The target was an IPExxxVDY family protein from a Bacteroidota bacterium: MRKTKFIVDHELEASVIGLVSTLKDYKLAWNINQVFKIDLFMQPELRIELVKDTDLSITNYLYSTEFQQIRLIKNKSNEANSGYLIPELVNFDFFIMISGENDLSSDDPVFDKMHTIKGINYFQLIDVSKLKSKDNFIF

The starting binder was a nanobody, numbered here sequentially along its chain: QVQLQESGGGLVQAGGSLRLSCKASGIIFSSYIMTWYRQAPGKERELVALISSTGYDLTVDSVKGRFTISRDNVQNTVYLEMNNLKPEDTAVYYCNAVDPELGLEYWGQGTQVTVSS

Predicted structure:
Amino acid sequence: MRKTKFIVDHELEASVIGLVSTLKDYKLAWNINQVFKIDLFMQPELRIELVKDTDLSITNYLYSTEFQQIRLIKNKSNEANSGYLIPELVNFDFFIMISGENDLSSDDPVFDKMHTIKGINYFQLIDVSKLKSKDNFIF
Amino acid sequence: QVQLQESGGGLVQAGGSLRLSCKASGIIFSSYIMTWYRQAPGKERELVALISSTGYDLTVDSVKGRFTISRDNVQNTVYLEMNNLKPEDTAVYYCNAVDPELGLEYWGQGTQVTVSS
Repeated sequence: MRKTKFIVDHELEASVIGLVSTLKDYKLAWNINQVFKIDLFMQPELRIELVKDTDLSITNYLYSTEFQQIRLIKNKSNEANSGYLIPELVNFDFFIMISGENDLSSDDPVFDKMHTIKGINYFQLIDVSKLKSKDNFIF
Repeated sequence: QVQLQESGGGLVQAGGSLRLSCKASGIIFSSYIMTWYRQAPGKERELVALISSTGYDLTVDSVKGRFTISRDNVQNTVYLEMNNLKPEDTAVYYCNAVDPELGLEYWGQGTQVTVSS
């Protein structure tokens, strides 16, 4: 079966790094800012409506320039009894989304800097193409 | 009562292989995200591999290409195939089950894997 729709489908145009961390979001954002020399600012929570009439309310930070956007996004919703932005990856507490001109590769210099960020127990570049929930990254 | 029972651990020489199993009871297994963690002496427990209810799987970079996670929803069992084992893989391996919709989480008792040089 071929796609016959007229324009670009809803593909995610960002690289996604999964983070395991017990830090509070504001401390993690501050640590990222210090290492990358950027200025992640807290934004209004992302409101995402799911199929089961469950709304997610997701903490997010944004740094935006002419050429790229970097977001820090919490996986677990702030709403009581709610779920996750990406339920398949419940083991990851946060995501960094980097959108702009270049996709990340495993040898990208960003990963050398990632290792110096205090409070990140583990990080990994996520292959989002196989995620059933990947459209939840599109706001 | 929910139970996760790991098996398949043991002593193996470097370069060898092991297959860990975790059999689940008392849950609707097919709806759970199944995860293997490991904990070496004096270290924090760390993620090794996960497999979602929809079949999405992820293996951490340190074991990628050597370890494979899989699940059998008929047998209510998750597996970890470990190949080309190294001494740094020595740890207690724990099975974990999470239902992300209900926020339920369960842990197994762990199985020891020891890789001798």

The site centred on a target loop running from P87 to F92, together with a strand carrying N121, Y122 and Q124 and the stretch from D127 to K132. The nanobody's CDR1 met the central loop, CDR2 spanned that loop and the later segments, and CDR3 reached toward the target's Y84 and K52. Framework residues added contacts, notably with the target's N91.

Every structure here was computed, and every verdict on binding came from a predicted interface score, not a measurement. Each variant was built on the baseline, meaning the best design so far, and compared with it.

The first variant, E101W, was predicted to be highly damaging. The binder's E101, in CDR3, had formed a salt bridge with the target's K52, and with tryptophan there the complex could not be modelled reliably. The lost charge or the added bulk could have been responsible.

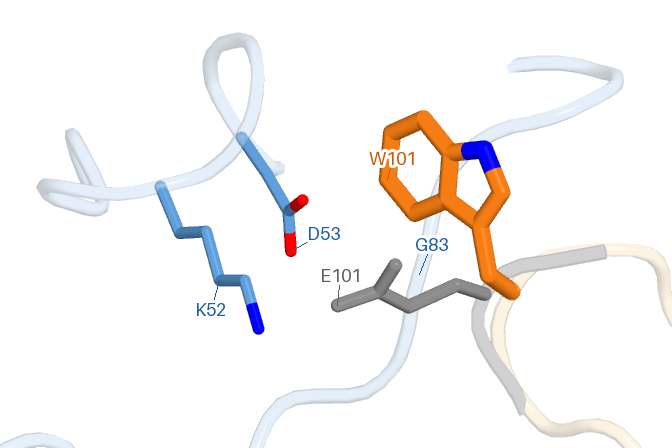
E101W is shown near the target's K52, D53 and G83, with the old side chain gray, the new one orange and target residues blue. The close-ups each come from a single predicted structure, whose polar contacts are dashed; the text follows the consensus of the predictions, so the two can differ.

In CDR2, L50F+Y56R was far inferior by the score. The binder's L50 had rested against the target's L89 and N91, while Y56 had lain against L89, K130 and L131 and hydrogen-bonded to the D127 backbone. No dependable pose remained. Arginine beside the target's K130 may have been repelled, but the two edits could not be separated.

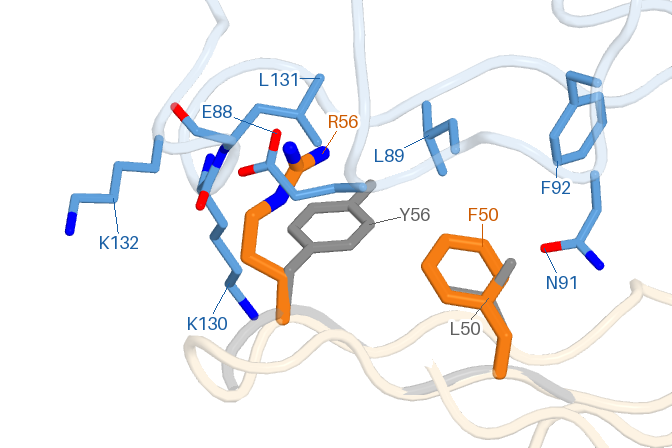
L50F+Y56R is laid onto the earlier pose, with target residues including L89, N91, K130 and L131.

T54V+Y56I was predicted to weaken binding greatly. The binder's T54 had touched the target's K132, near the patch covered by Y56. Both CDR2 edits removed a hydroxyl, and isoleucine also lacks tyrosine's reach. Either change might explain why the binder no longer had a clear placement.

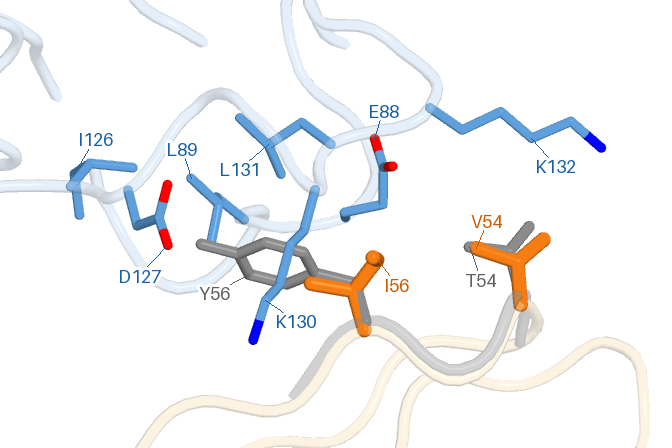
T54V+Y56I is laid onto the earlier pose beside the target's D127, K130, L131 and K132.

The prediction for S52N, also in CDR2, was severely harmful. The binder's small serine had sat against the target's E88, and the asparagine variant found no convincing pose. This suggested that there was little room for a longer side chain.

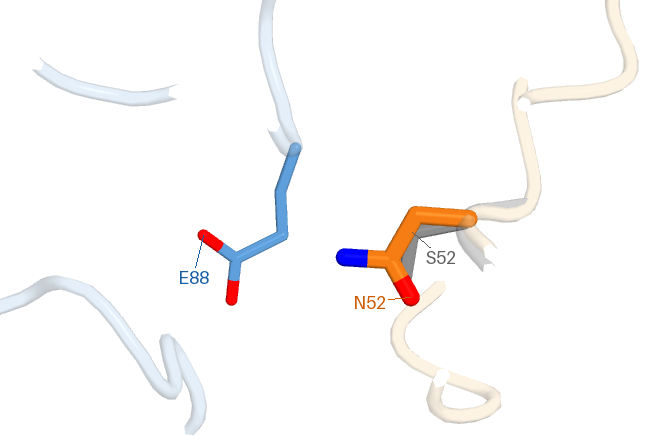
S52N is laid onto the earlier pose next to the target's E88.

L50Y scored as far inferior, with no reliable model of the complex. This single edit replaced the leucine lying against the target's L89 and N91 with a large, rigid ring, which probably fitted poorly so near the centre of the interface.

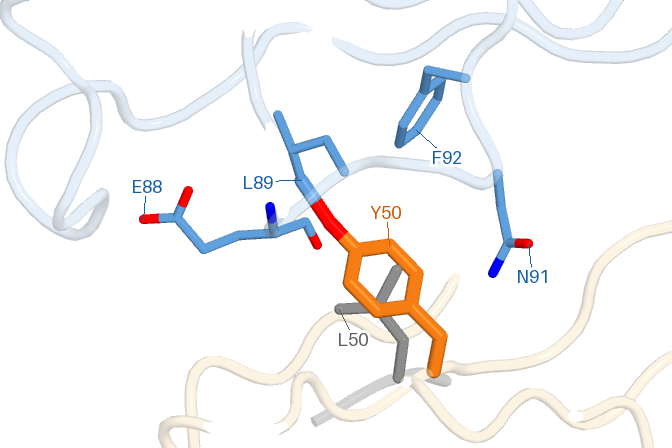
L50Y is shown with the target's E88, L89, N91 and F92.

T35I+S52Y was predicted to be very damaging. In CDR1, the binder's T35 had hydrogen-bonded to the target's N91, which an isoleucine side chain cannot do. Tyrosine at 52 brought still more bulk toward the target's E88 than asparagine had. The pose became uncertain, plausibly for either reason.

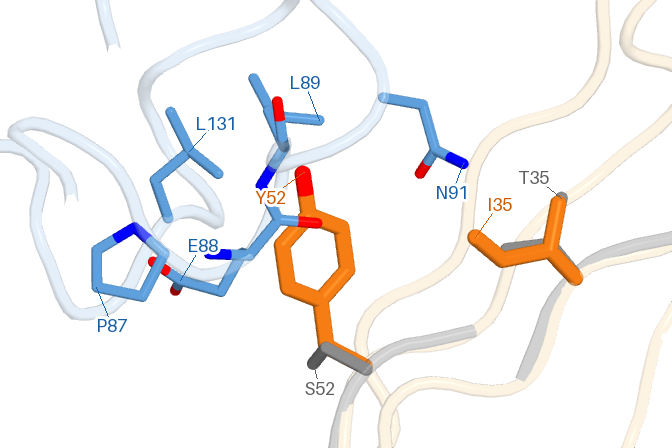
T35I+S52Y is laid onto the earlier pose, with target residues including E88 and N91.

With I33F+T35I, both in CDR1, predicted binding weakened sharply. The binder's I33 had leaned on the target's E88 and V90. This variant put a ring there while also removing the threonine hydroxyl that bonded to the target's N91, and it gave no trustworthy pose from which to apportion the loss.

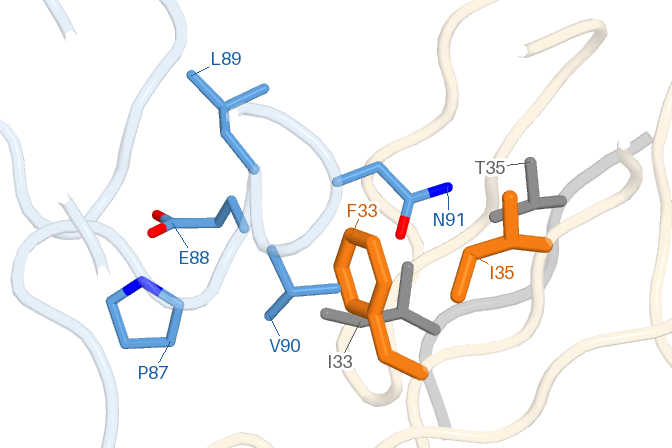
I33F+T35I is shown against the target loop from P87 to N91.

L50H+T54D was inferior by the score, though less drastically. The binder's H50 kept contact with the target's L89 and made hydrogen bonds to N91 and the E88 backbone. D54 only grazed the target's K132, despite their opposite charges. The new hydrogen bonds may not have repaid the cost of burying a polar ring, or the loss may have come from position 54.

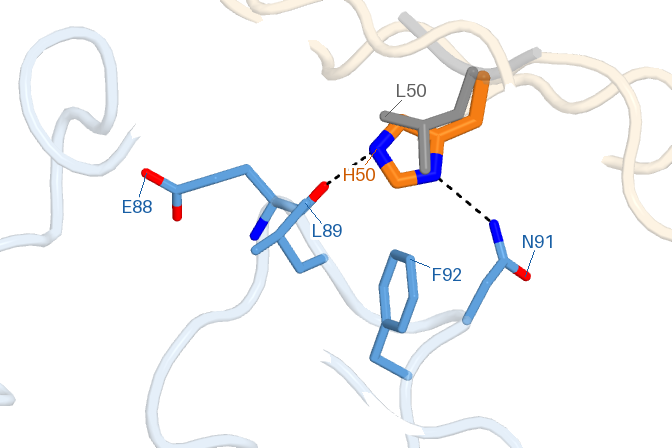
L50H is shown with the target's E88, L89, N91 and F92.

I33F alone was predicted to be very harmful, again leaving the binder without a settled position. The earlier pair therefore had not needed T35I to do its damage. Phenylalanine was presumably too large for the space that isoleucine had occupied beside the target's E88 and V90.

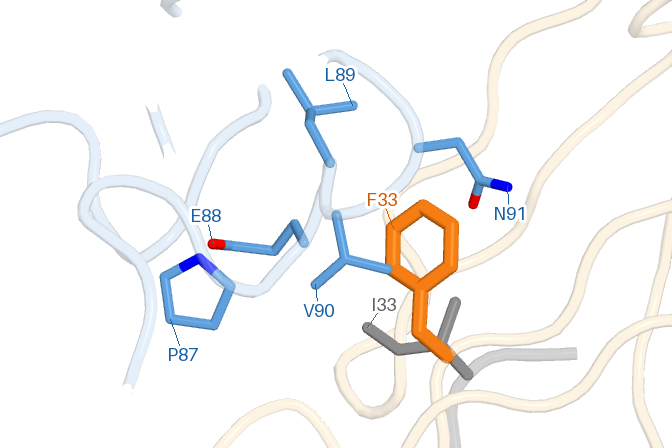
I33F is shown beside the target's P87, E88, L89, V90 and N91.

L50N+P100L proved far inferior in the prediction, and no reliable pose emerged. Asparagine replaced the hydrophobic leucine next to the target's L89. In CDR3, the binder's P100 had nestled against the target's Y84 and P87, and leucine would change that fit and loosen the backbone. Neither edit could be singled out.

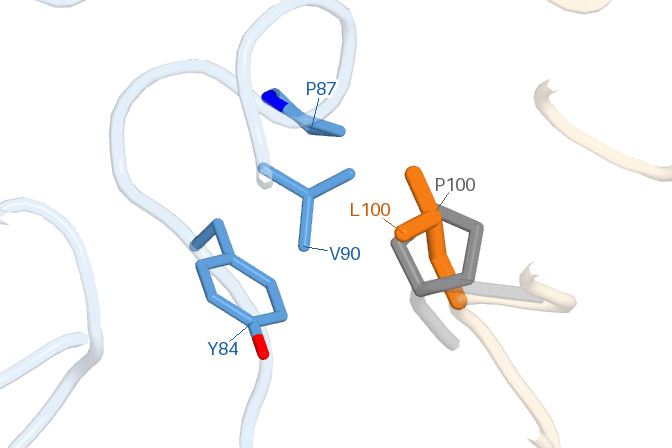
P100L is laid onto the earlier pose near the target's Y84, P87 and V90.

L58Q, in CDR2, was predicted to weaken binding substantially. The binder's L58 had been in contact with the target's F92 and Q124, whereas the glutamine variant could not be placed with confidence. A polar amide was likely a poor substitute for leucine against the phenylalanine ring.

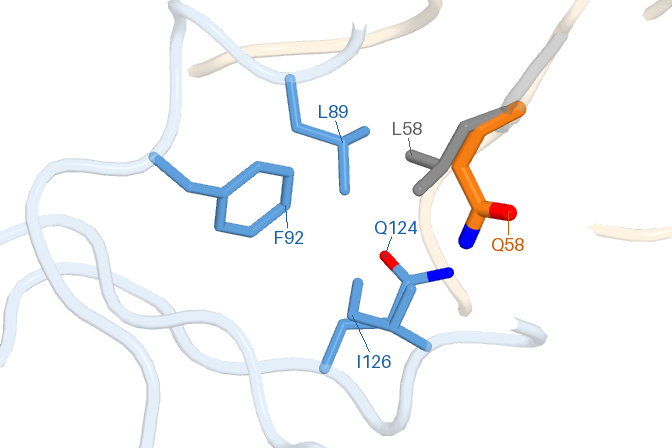
L58Q is laid onto the earlier pose among the target's L89, F92, Q124 and I126.

At the same position, L58M was predicted to be harmful, although more moderately. Methionine still touched the target's F92 but no longer Q124, and the binder's Y56 lost its hydrogen bond to the target's D127 backbone. Hydrophobic character seemed enough to preserve a pose, while leucine's branched shape apparently fitted better.

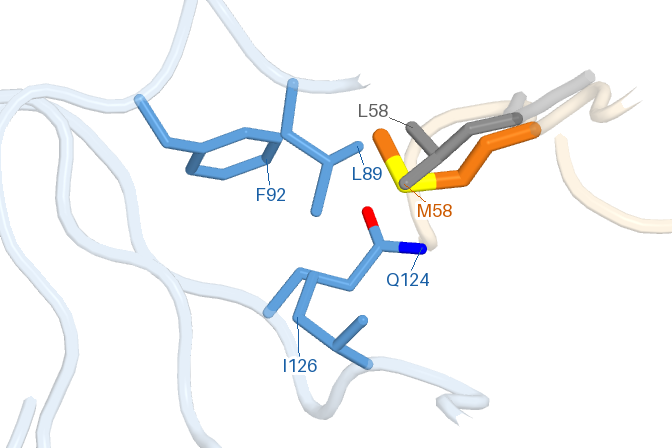
L58M is shown among the target's L89, F92, Q124 and I126.

S31R+S52A was superior by the score and became the baseline. Position 31, in the binder's CDR1, had no consistent contact with the target before or after, and A52 sat against the target's E88 as serine had. Contacts at these positions did not explain the gain, and neither edit was tested alone. The result did agree with a preference for a small residue at 52.

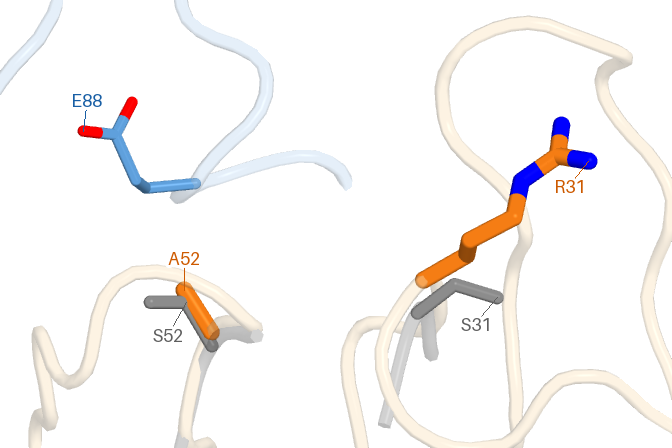
S31R+S52A is shown with the target's E88.

On that baseline, Y56D+T59L was predicted to be severely damaging. The binder's Y56 had by then been touching the target's E88 as well as L89, K130 and L131, and a short aspartate could hardly cover that surface or reach the D127 backbone. The binder's T59 had bonded to the target's Q124 through its backbone, which leucine could in principle still do. Tyrosine's removal was thus the likelier cause, but with no dependable pose this remained an inference.

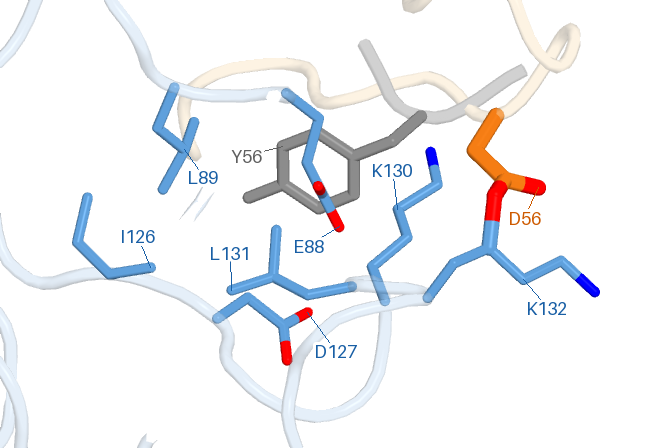
Y56D is shown with target residues including E88, L89, D127, K130 and L131.

L50E greatly weakened predicted binding and left the pose unresolved. It exchanged the leucine against the target's L89 and N91 for a carboxylate. Burying a charge is costly, and the target's nearby E88 may have added repulsion.

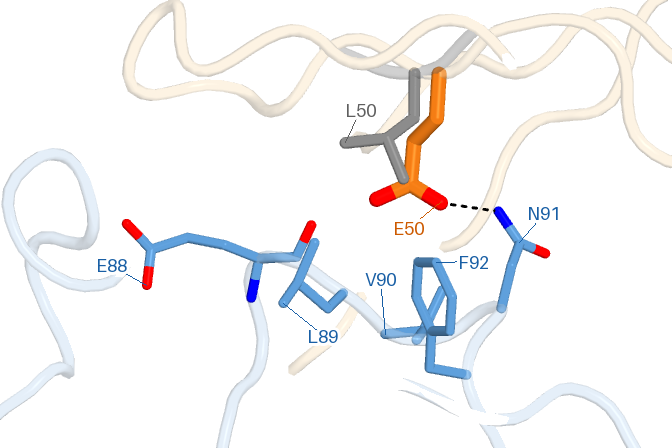
L50E is shown against the target loop from E88 to F92.

G103D, in CDR3, was predicted to be advantageous and was carried forward with S31R+S52A. Glycine had made no lasting contact, whereas aspartate formed a salt bridge with the target's K76 and a hydrogen bond to Y84. The binder's P100 also gained contact with the target's V90. Here the carboxylate had both a positive partner and a hydrogen-bond donor, which probably accounted for the benefit.

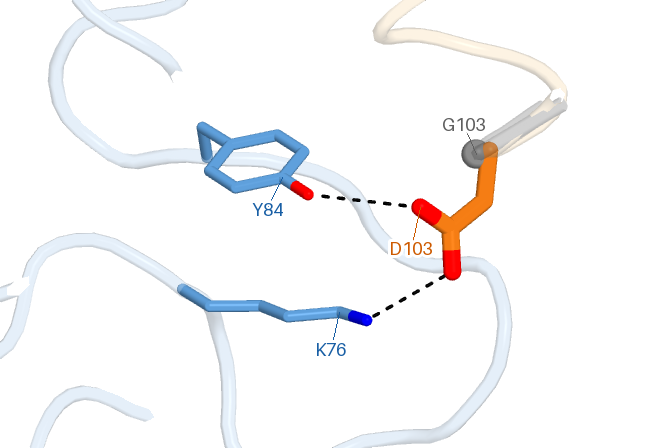
G103D is shown with the target's K76 and Y84.

I33F+L58S was far inferior to the new baseline by the score, with no credible pose. The binder's I33 had at this stage rested only on the target's V90, and L58 on F92 and Q124. Phenylalanine at 33 had already been damaging alone, so the result said little about serine, although it too removed hydrophobic bulk from the target's F92.

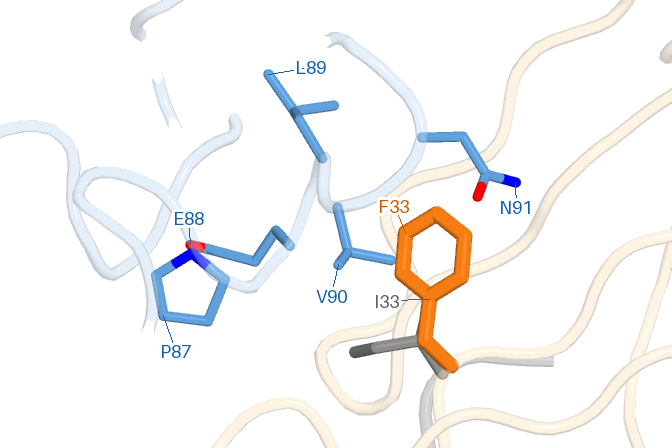
I33F is shown against the target loop from P87 to N91.

I33N was predicted to strengthen binding and joined the baseline. Where isoleucine had leaned on the target's V90, asparagine hydrogen-bonded to the backbone of P87. The binder's P100 also lost its contact with V90. A compact polar side chain that could reach the loop's backbone apparently suited this spot better than isoleucine or the bulkier phenylalanine.

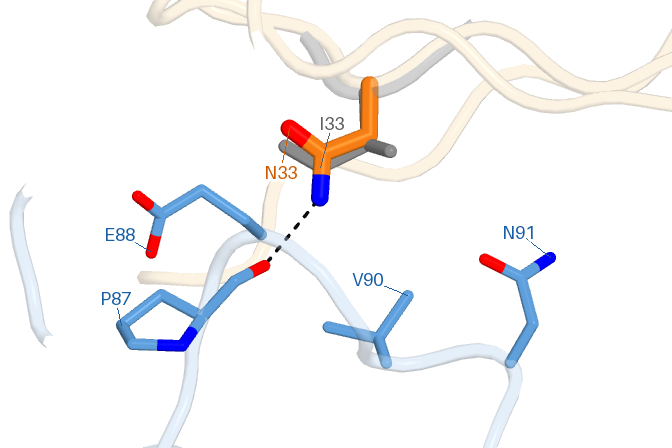
I33N is shown with the target's P87, E88, V90 and N91.

The best design overall carried S31R+I33N+S52A+G103D. It was far superior to the start by the score, and its interface was modelled with confidence.

Its sequence was: QVQLQESGGGLVQAGGSLRLSCKASGIIFSRYNMTWYRQAPGKERELVALIASTGYDLTVDSVKGRFTISRDNVQNTVYLEMNNLKPEDTAVYYCNAVDPELDLEYWGQGTQVTVSS

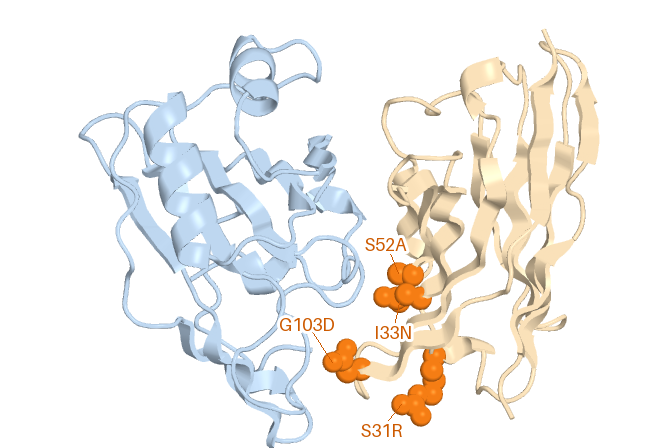
The whole final complex is shown with the target pale blue, the binder pale orange and the side chains that differ from the start as orange spheres.

Taken together, the predictions favored a binder that kept a close hydrophobic fit at the centre and placed polar groups where they had specific partners. Leucine was preferred at binder position 50, against the target's L89 and N91, and at 58, against F92 and Q124. The binder's Y56 covered the target's E88, L89, K130 and L131 and bonded to the D127 backbone. Every variant replacing it fared much worse, although each carried a second edit.

Around that core, the predictions favored asparagine at binder position 33 for the target's P87 backbone, aspartate at 103 for K76 and Y84, and a small residue at 52 beside E88, with alanine's gain inseparable from S31R. The best design also retained hydrogen bonds from its T35 and Y37 to the target's N91, from E44 to N121, and from the backbones of T59 and D61 to Q124 and Y122. Its P100 still rested on the target's Y84 and P87, though the need for these retained contacts was not tested individually.

The changes to avoid, by these predictions, were phenylalanine at binder position 33, larger side chains at 52, tyrosine or an acid at 50, and a polar or differently shaped substitute for L58. Tryptophan at 101 was also disfavored, even though E101's salt bridge to the target's K52 was absent from the final model.